# Editing a minibinder against a DUF473 domain-containing protein

The surface covered by this 92-residue minibinder, on a DUF473 domain-containing protein from Thermococci, has two main parts. One is a helical patch where alanine, tyrosine and leucine lie among charged side chains. The other is a stretch of strands offering backbone hydrogen bonds, several charges, a tryptophan and a methionine.

Target sequence: MELPLLSGITRRTLDSILRNPYRTIEIRSARNYLVLERVHEGDLIFLTYESLEDVTKGTEGIIAKVVRIERTHQRIPWEESDEREMSICRVQLRLVGLGRIIEIHEREGVTMVKVREMTHHEISMG

Starting binder sequence: MRKTYMEKLSKEFRRLVLLLQAHIEKEFRLARKEGKKEIDPEKMAERIYEKLKKEKDLKEAVKFLKKAKWPGEGVEKKAAEIILKFIEEKAK

Co-folded model of the target and the binder:
């Protein structure tokens, strides 16, 4: 299956998805925001701890279904009474399984990955 | 409450602004990974410009990011300002 890649997701965030079947996460990086810009509710995505530059064949991660997605642009106070603008995507995810990357390609600045879902045996060895 | 500048943009222009921001983020991420204590924002800007030079509204996207201010801290904030200045000077 071929999925959009969210890279650089902290281990704490990945662990929370594994423990909570309907976890909402916030995406604040411009790279991952762009990945999600074309994603719709019901779509599958692939999430990994690895930074985008370190992702290779064999990289492991989480396969999740997008249950709900909201996109906002916010002004956030700064130390000198300035404001900064941030683009934020809040994504509610449902865990589908664990996967391993078998192919990587780029499409219009967005990394797509072909993944193989990991078997129960592979998961229990981990 | 005031609308953000991002909310006022066309979808195509907003995408270009985000691409520019993503390239700057990538440069900083790579520099941190290499453990370099010095950041060379002019070389970073050259690499970013080479990737985005064909974009029709690049100069306007740079002006937008200068106005919206970079969300980073310290050295990266200063470097981003130099990167944006350098790209603005090259863009038509």
């Amino acid at each position: 299956m071929e999925l959009p890649l969210l890279s650089g997701i902290t281990r704490r965030t990945l662990d929370s998805i594994l423990r909570n079947p309907y976890r909402t996460i916030e995406i604040r990086s411009a790279r991952n925001y762009l990945v999600l810009e074309r994603v719709h509710e019901g779509d599958l995505i692939f999430l990994t701890y690895e930074s985008l530059e370190d992702v290779t064949k064999g990289t492991e991660g989480i396969i999740a279904k997008v249950v709900r997605i909201e996109r906002t642009h916010q002004r956030i106070p700064w130390e000198e009474s300035d404001e900064r603008e941030m683009s934020i995507c809040r994504v509610q995810l449902r865990l589908v399984g664990l996967g391993r990357i078998i192919e990587i390609h780029e499409r219009e600045g967005v990394t797509m990955v072909k993944v193989r879902e990991m078997t129960h045996h592979e998961i229990s060895m981990g | 409450m005031r609308k953000t500048y991002m909310e006022k943009l066309s979808k195509e222009f907003r995408r270009l602004v985000l691409l520019l921001q993503a390239h700057i983020e990538k440069e900083f991420r790579l520099a941190r990974k290499e453990g370099k204590k010095e950041i060379d924002p002019e070389k970073m800007a050259e690499r970013i410009y080479e990737k985005l030079k064909k974009e029709k509204d690049l100069k306007e996207a740079v002006k937008f990011l200068k106005k919206a201010k970079w969300p980073g801290e310290g050295v990266e904030k200063k470097a981003a300002e130099i990167i944006l200045k350098f790209i603005e000077e090259k863009a038509k």

All structures and effects described here are predictions from a structural model, and none has been verified by measurement.

At the start, the binder's N-terminal loop runs along target His73, Gln74, Arg75 and Glu85. Its first helix crosses target Ala30 and Leu34 and reaches Glu53 and Asp54, while a later loop meets target Asp82 and Arg84. Each round edits the template, meaning the best design so far, and is judged against it. Edits always refer to binder positions.

1. R15Q/Q21I is expected to reduce affinity sharply. In the template's first helix, Arg15 rests on target Leu34, forms a salt bridge with Glu37 and hydrogen-bonds to the Glu108 backbone, while binder Gln21 lies against target Ala30. The variant cannot be placed reliably, so its contacts are unknown. Glutamine lacks arginine's charge and reach, which is a plausible cause, but this round does not separate the edits. The starting design remains the template.

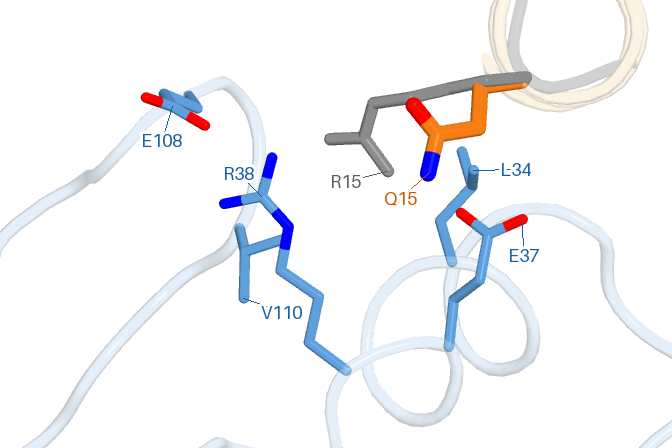
R15Q overlaid on the template's pose near target Leu34, Glu37, Arg38 and Glu108, with the old side chain gray, the new one orange and target residues blue. Dashes in these pictures mark polar contacts in a single prediction; the text goes by what most predictions agree on, which may be fewer bonds.

2. With R2L/T4N, a large drop in affinity is predicted. In the binder's N-terminal loop, Arg2 pairs with target Glu83, despite the nearby positive charge of Arg75, and binder Thr4 nestles against target His73, Gln74, Arg75 and Glu85. No dependable binding arrangement emerges for the variant. Leucine cannot form the salt bridge, and asparagine lacks threonine's branched shape; either could matter. Both edits are dropped.

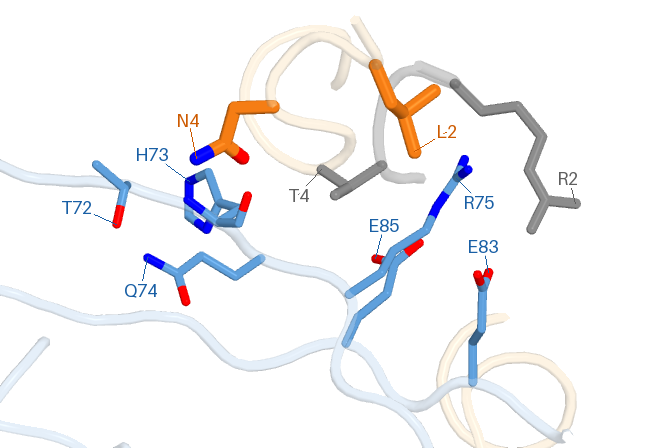
R2L/T4N overlaid on the template's pose beside target His73, Arg75, Glu83 and Glu85.

3. V17A/Q21I is expected to leave affinity about the same, so the template stands. Position 17 in the binder's first helix has no lasting target contact as valine or alanine, and binder Ile21 covers target Ala30 as glutamine did. This tolerance of isoleucine suggests that R15Q was the costly edit in round 1.

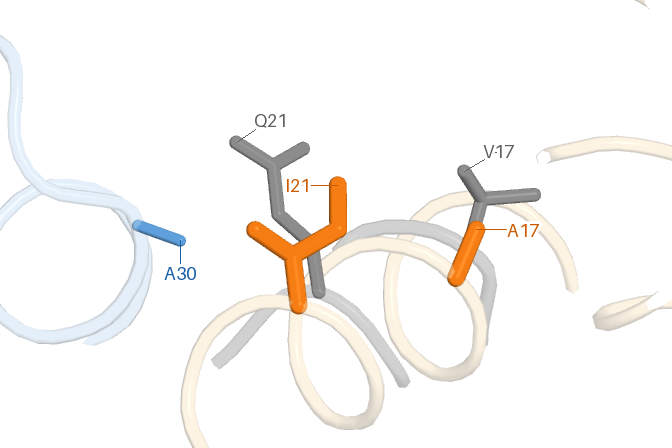
V17A/Q21I shown with target Ala30.

4. M6H/R15K is expected to reduce affinity greatly and is set aside. Met6, in the binder's N-terminal loop, lies against target His73 and Glu85 and bonds to the latter through its backbone. The variant's position on the target is uncertain. A rigid histidine ring may fit less well than flexible methionine, and lysine keeps the charge of binder Arg15 without its broad, hydrogen-bonding guanidinium group.

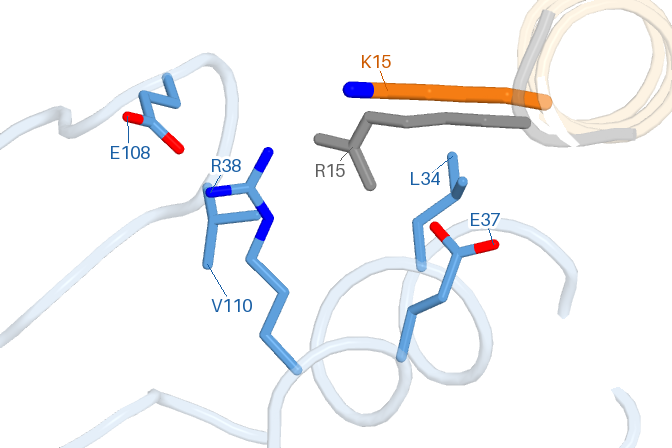
R15K among target Leu34, Glu37, Arg38 and Glu108.

5. For R2W/E25R, predicted affinity falls steeply, and the template is retained. Glu25, in the binder's first helix, sits against target Ala30 and hydrogen-bonds to its backbone. The variant has no well-defined docking position. Arginine cannot replace glutamate as a hydrogen-bond acceptor, and tryptophan at binder position 2 gives up the salt bridge to target Glu83, so both edits are suspects.

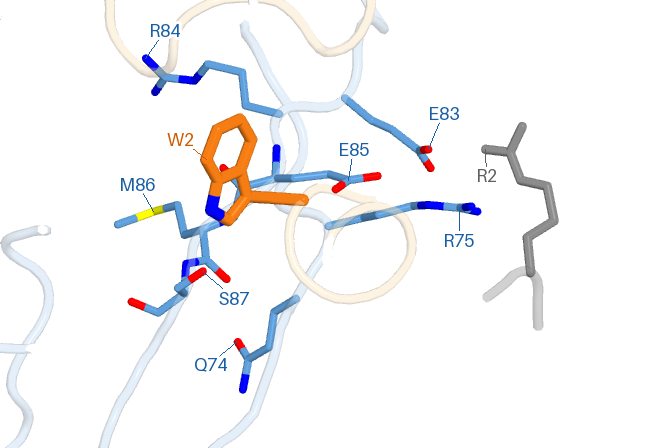
R2W overlaid on the template's pose near target Arg75, Glu83, Arg84 and Glu85.

6. F64L/W70Y is expected to enhance affinity greatly. Neither Phe64, in the binder's third helix, nor Trp70, in the following loop, holds a steady target contact. Afterward Leu64 still has none, and Tyr70 only grazes target Arg84. The gains lie elsewhere: binder Ala68 now rests on target Glu85 with a hydrogen bond between their backbones, and binder Glu25 reaches target Ser29, although binder Thr4 loses contact with target Arg75. The smaller side chains may let the helix end settle against the strand, but neither edit can be credited alone. This variant becomes the template.

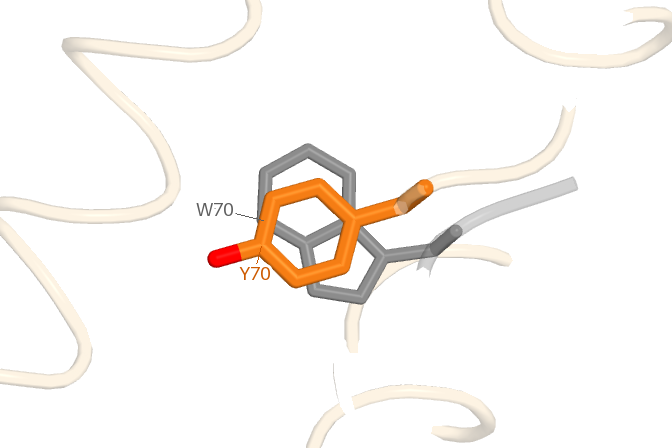
W70Y, with no target residue near enough to be drawn.

7. Little change in affinity is predicted for K26R/A68M, and neither edit is kept. In the binder's first helix, Arg26 turns lysine's simple contact with target Glu53 into a salt bridge. Binder Met68 keeps alanine's packing and backbone bond with target Glu85. Meanwhile, binder Arg2 loses its packing against target Arg75, and binder Lys77 its salt bridge to target Asp82, which may offset the gain.

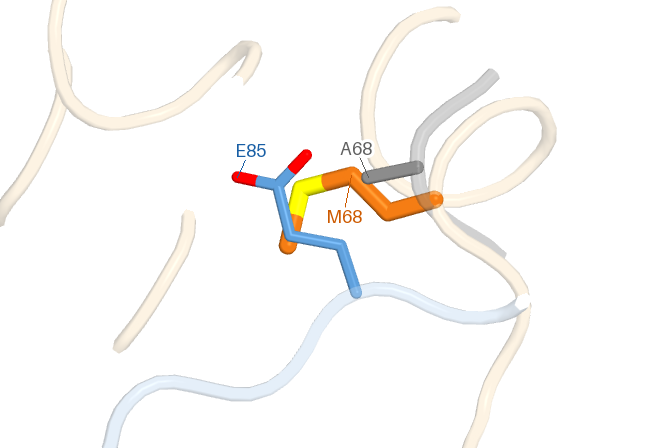
A68M beside target Glu85.

8. K26R/P71V is expected to reduce affinity, leaving the template as it is. This time binder Arg26 only skims target Glu53, against which lysine had packed. Pro71, in the binder's loop after the third helix, lightly touches target Arg84, Glu85 and Met86, whereas Val71 makes no persistent contact in this variant. Looser contact at both sites may explain the decline.

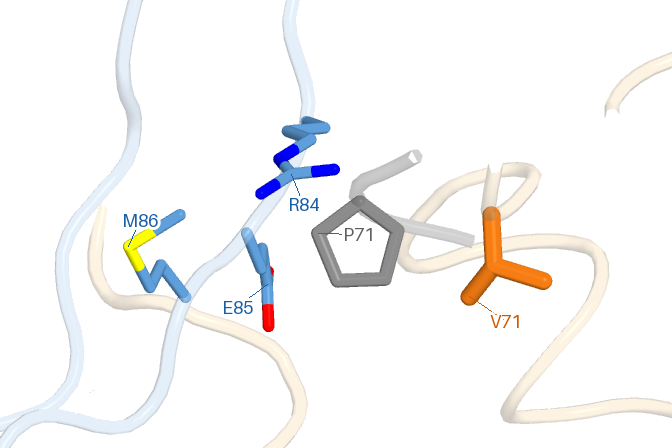
P71V near target Arg84, Glu85 and Met86.

9. A large loss of affinity is expected from E25F/K77Q, which is discarded. In the template, Glu25 contacts target Ser29 and Ala30, and Lys77, in the binder's fourth helix, forms salt bridges with target Glu79 and Asp82. The variant yields no trustworthy complex. Phenylalanine, like arginine in round 5, cannot accept the hydrogen bond from the target's Ala30 backbone, a possible shared cause that neither round isolates.

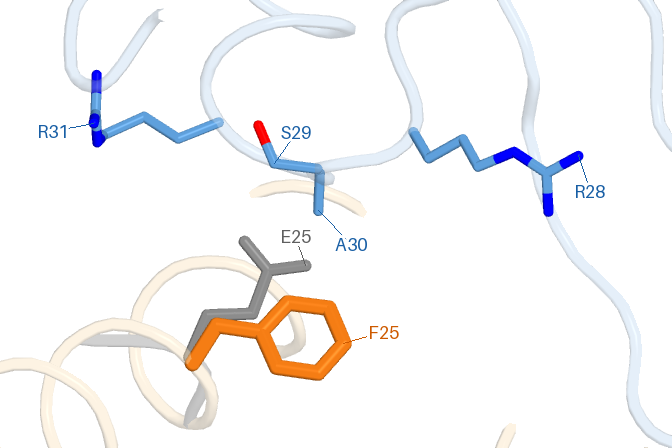
E25F overlaid on the template's pose beside target Arg28, Ser29, Ala30 and Arg31.

10. R15G/K33L is predicted to reduce affinity severely, and the template stays. Both edits remove positive charges from the first helix: binder Arg15 pairs with target Glu37, and binder Lys33 with target Asp54. Where the variant would sit is unclear. Losing these salt bridges is a reasonable explanation, and glycine may also destabilize the helix.

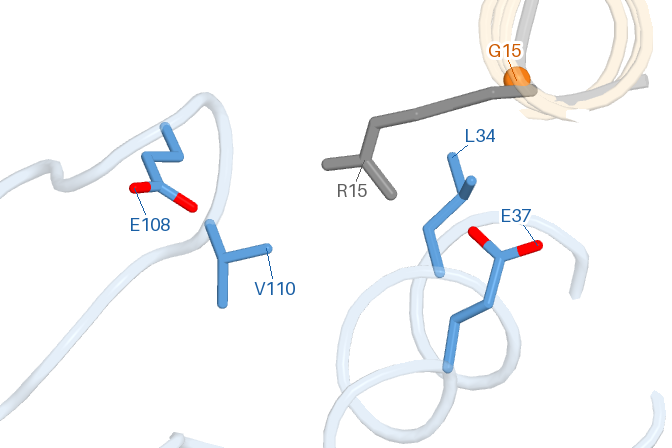
R15G overlaid on the template's pose near target Leu34, Glu37 and Glu108.

11. With A22I/K77M, expected affinity is much lower, so neither edit goes forward. Ala22, in the binder's first helix, fits against target Ala30 and Arg31, where a branched isoleucine may be too bulky. Methionine also removes the charge that binder Lys77 offers target Glu79 and Asp82. Without a reliable placement for the variant, the cause remains open.

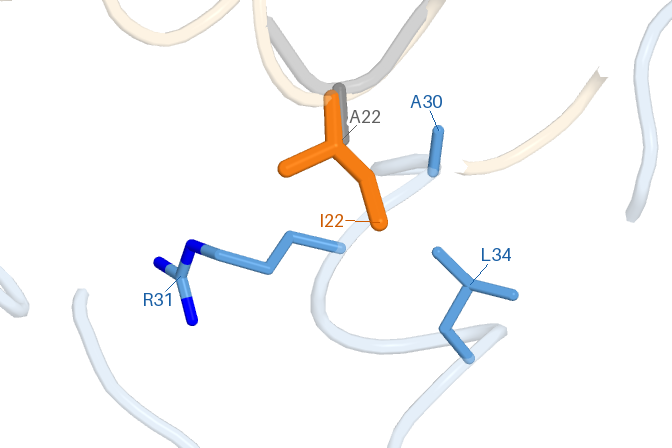
A22I overlaid on the template's pose by target Ala30, Arg31 and Leu34.

12. E12Q/L30M leaves predicted affinity essentially unchanged, and the template holds. In the binder's first helix, position 12 has no stable target contact before or after. Binder Met30 leans on target Glu53 as leucine did, suggesting that either medium-sized nonpolar side chain serves there.

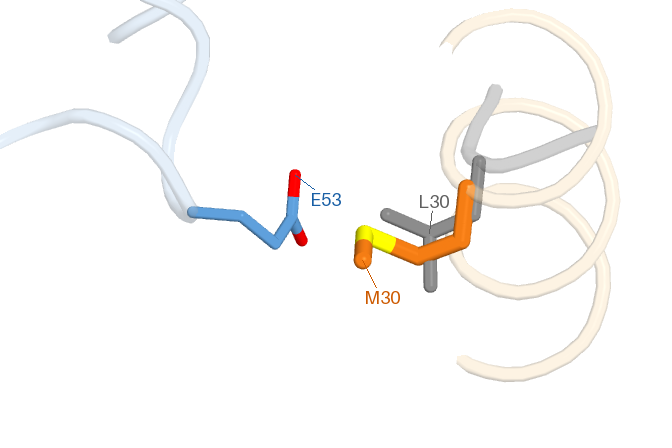
L30M next to target Glu53.

13. R15K/G74A is expected to reduce affinity substantially and is not adopted. Binder Lys15 still lies on target Leu34, but loses arginine's salt bridge to Glu37 and hydrogen bond to the Glu108 backbone. Positive charge alone therefore seems insufficient. The loop edit may contribute too: binder Ala74 lacks glycine's faint contact with target Glu79, and neighboring binder Glu73 comes away from target Trp78.

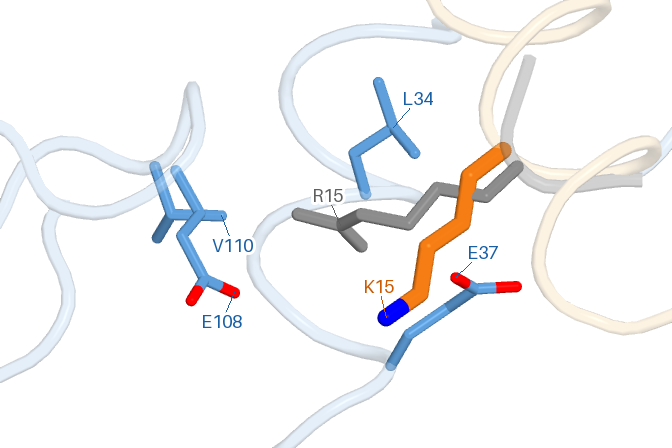
R15K with target Leu34, Glu37, Glu108 and Val110.

14. P71V/K77P is expected to enhance affinity. Where proline only brushed the strand, binder Val71 now sits against target Trp78, Arg84 and Met86 and makes a backbone-to-backbone hydrogen bond with Glu85. Binder Pro77 trades lysine's salt bridges for contact with target Trp78. Binder Tyr70 also gains packing against target Glu85 and Met86 and a hydrogen bond to the Ser87 backbone. Valine made none of these contacts in round 8, so Pro77 may help position the loop for nonpolar packing. Both edits enter the template.

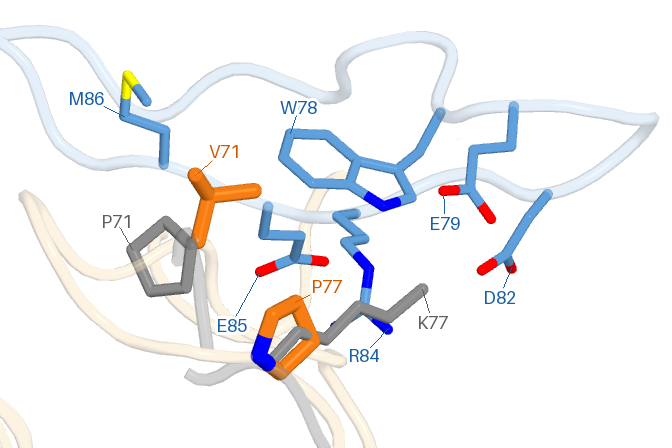
P71V/K77P among target Trp78, Glu79, Asp82, Arg84, Glu85 and Met86.

15. For V71P/E73Q, a steep reduction in affinity is predicted, and the template is kept. Binder Pro71 loses valine's contacts, and binder Tyr70 lets go of target Ser87. In the same loop, Gln73 keeps glutamate's contact with target Ser29 and adds Arg28, but this and other new contacts evidently do not compensate. Proline restricts the backbone and has no amide hydrogen to donate, which may prevent pairing with the target strand.

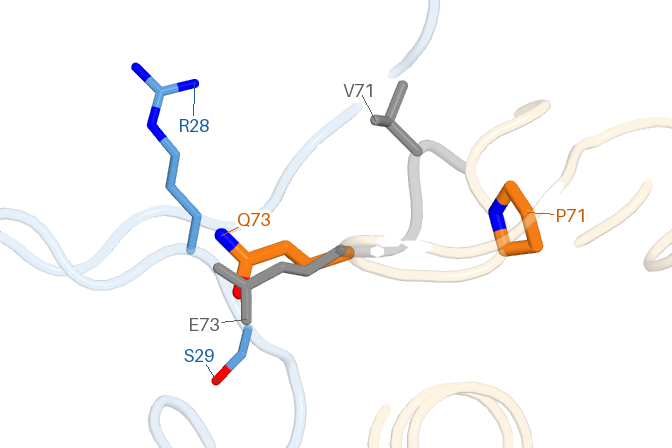
V71P/E73Q near target Arg28 and Ser29, with the template overlaid on the variant's pose.

16. A68S/V71P is expected to reduce affinity by a wide margin and is dropped. Binder Ser68 keeps the backbone bond to target Glu85 but loses alanine's packing. Binder Pro71 again disengages, and binder Tyr70 again exchanges target Ser87 for Arg84. The repeated pattern points to V71P and suggests that Pro77 needs Val71 beside it in the design, although serine may add to the loss.

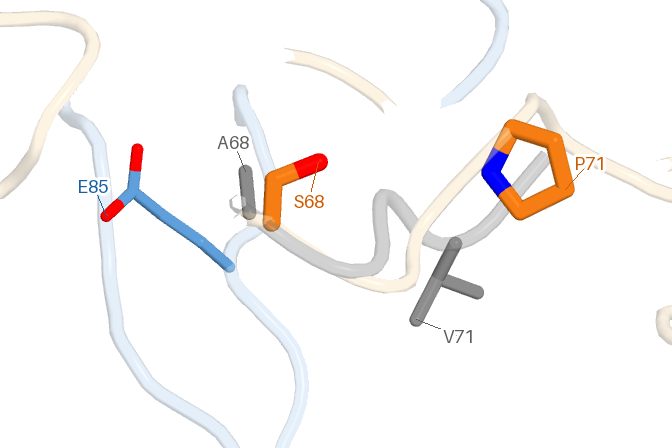
A68S/V71P beside target Glu85, with the template overlaid on the variant's pose.

17. Y5R/A22W brings a large predicted loss of affinity, so the template is unchanged. Tyr5, in the binder's N-terminal loop, rests on target Glu85 and bonds to it through its backbone. The variant's contacts cannot be assigned with confidence. Arginine could in principle keep that bond but lacks the aromatic ring, while tryptophan at binder position 22 may crowd target Ala30 and Arg31, as proposed for isoleucine.

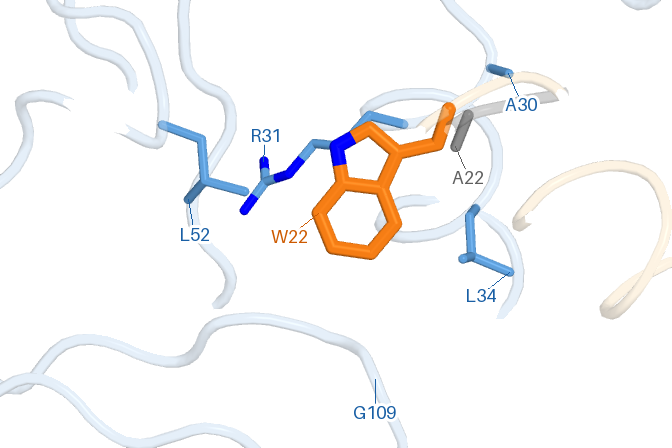
A22W near target Ala30, Arg31, Leu34 and Leu52.

The best design overall comes from round 14 and carries F64L/W70Y/P71V/K77P. Its interface is modelled with confidence, and its predicted affinity is far higher than that of the starting design.

Final binder sequence: MRKTYMEKLSKEFRRLVLLLQAHIEKEFRLARKEGKKEIDPEKMAERIYEKLKKEKDLKEAVKLLKKAKYVGEGVEPKAAEIILKFIEEKAK

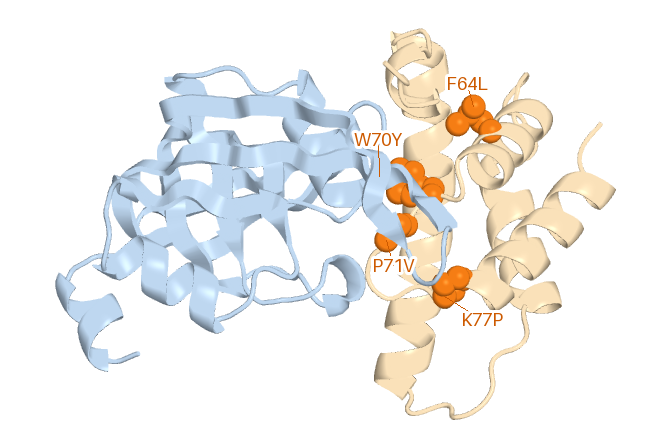
The whole final complex, with the target pale blue, the binder pale orange and side chains that differ from the start as orange spheres.

On the target's helical patch, the predictions favor arginine at binder position 15 to reach target Glu37, a small alanine at binder position 22 against target Ala30 and Arg31, and glutamate at binder position 25 to bond with the target backbone. Binder Leu18 and Leu19 cover target Leu34, while binder Arg29 and Lys33 pair with target Glu53 and Asp54. Binder positions 12, 17, 21 and 30 appear more tolerant.

Along the strands, the predictions favor backbone hydrogen bonds supported by close packing. On the binder, that means preserving the N-terminal loop from Arg2 to Met6, keeping the backbone bond at position 68, and combining Leu64 and Tyr70 with Val71 and Pro77 to engage target Trp78 and Arg84 through Ser87. They disfavor replacing binder Arg15, even with lysine, enlarging position 22, removing the acceptor at 25, or restoring proline at 71 once Pro77 is present. Because the edits all came in pairs, each preference at a single position remains an inference.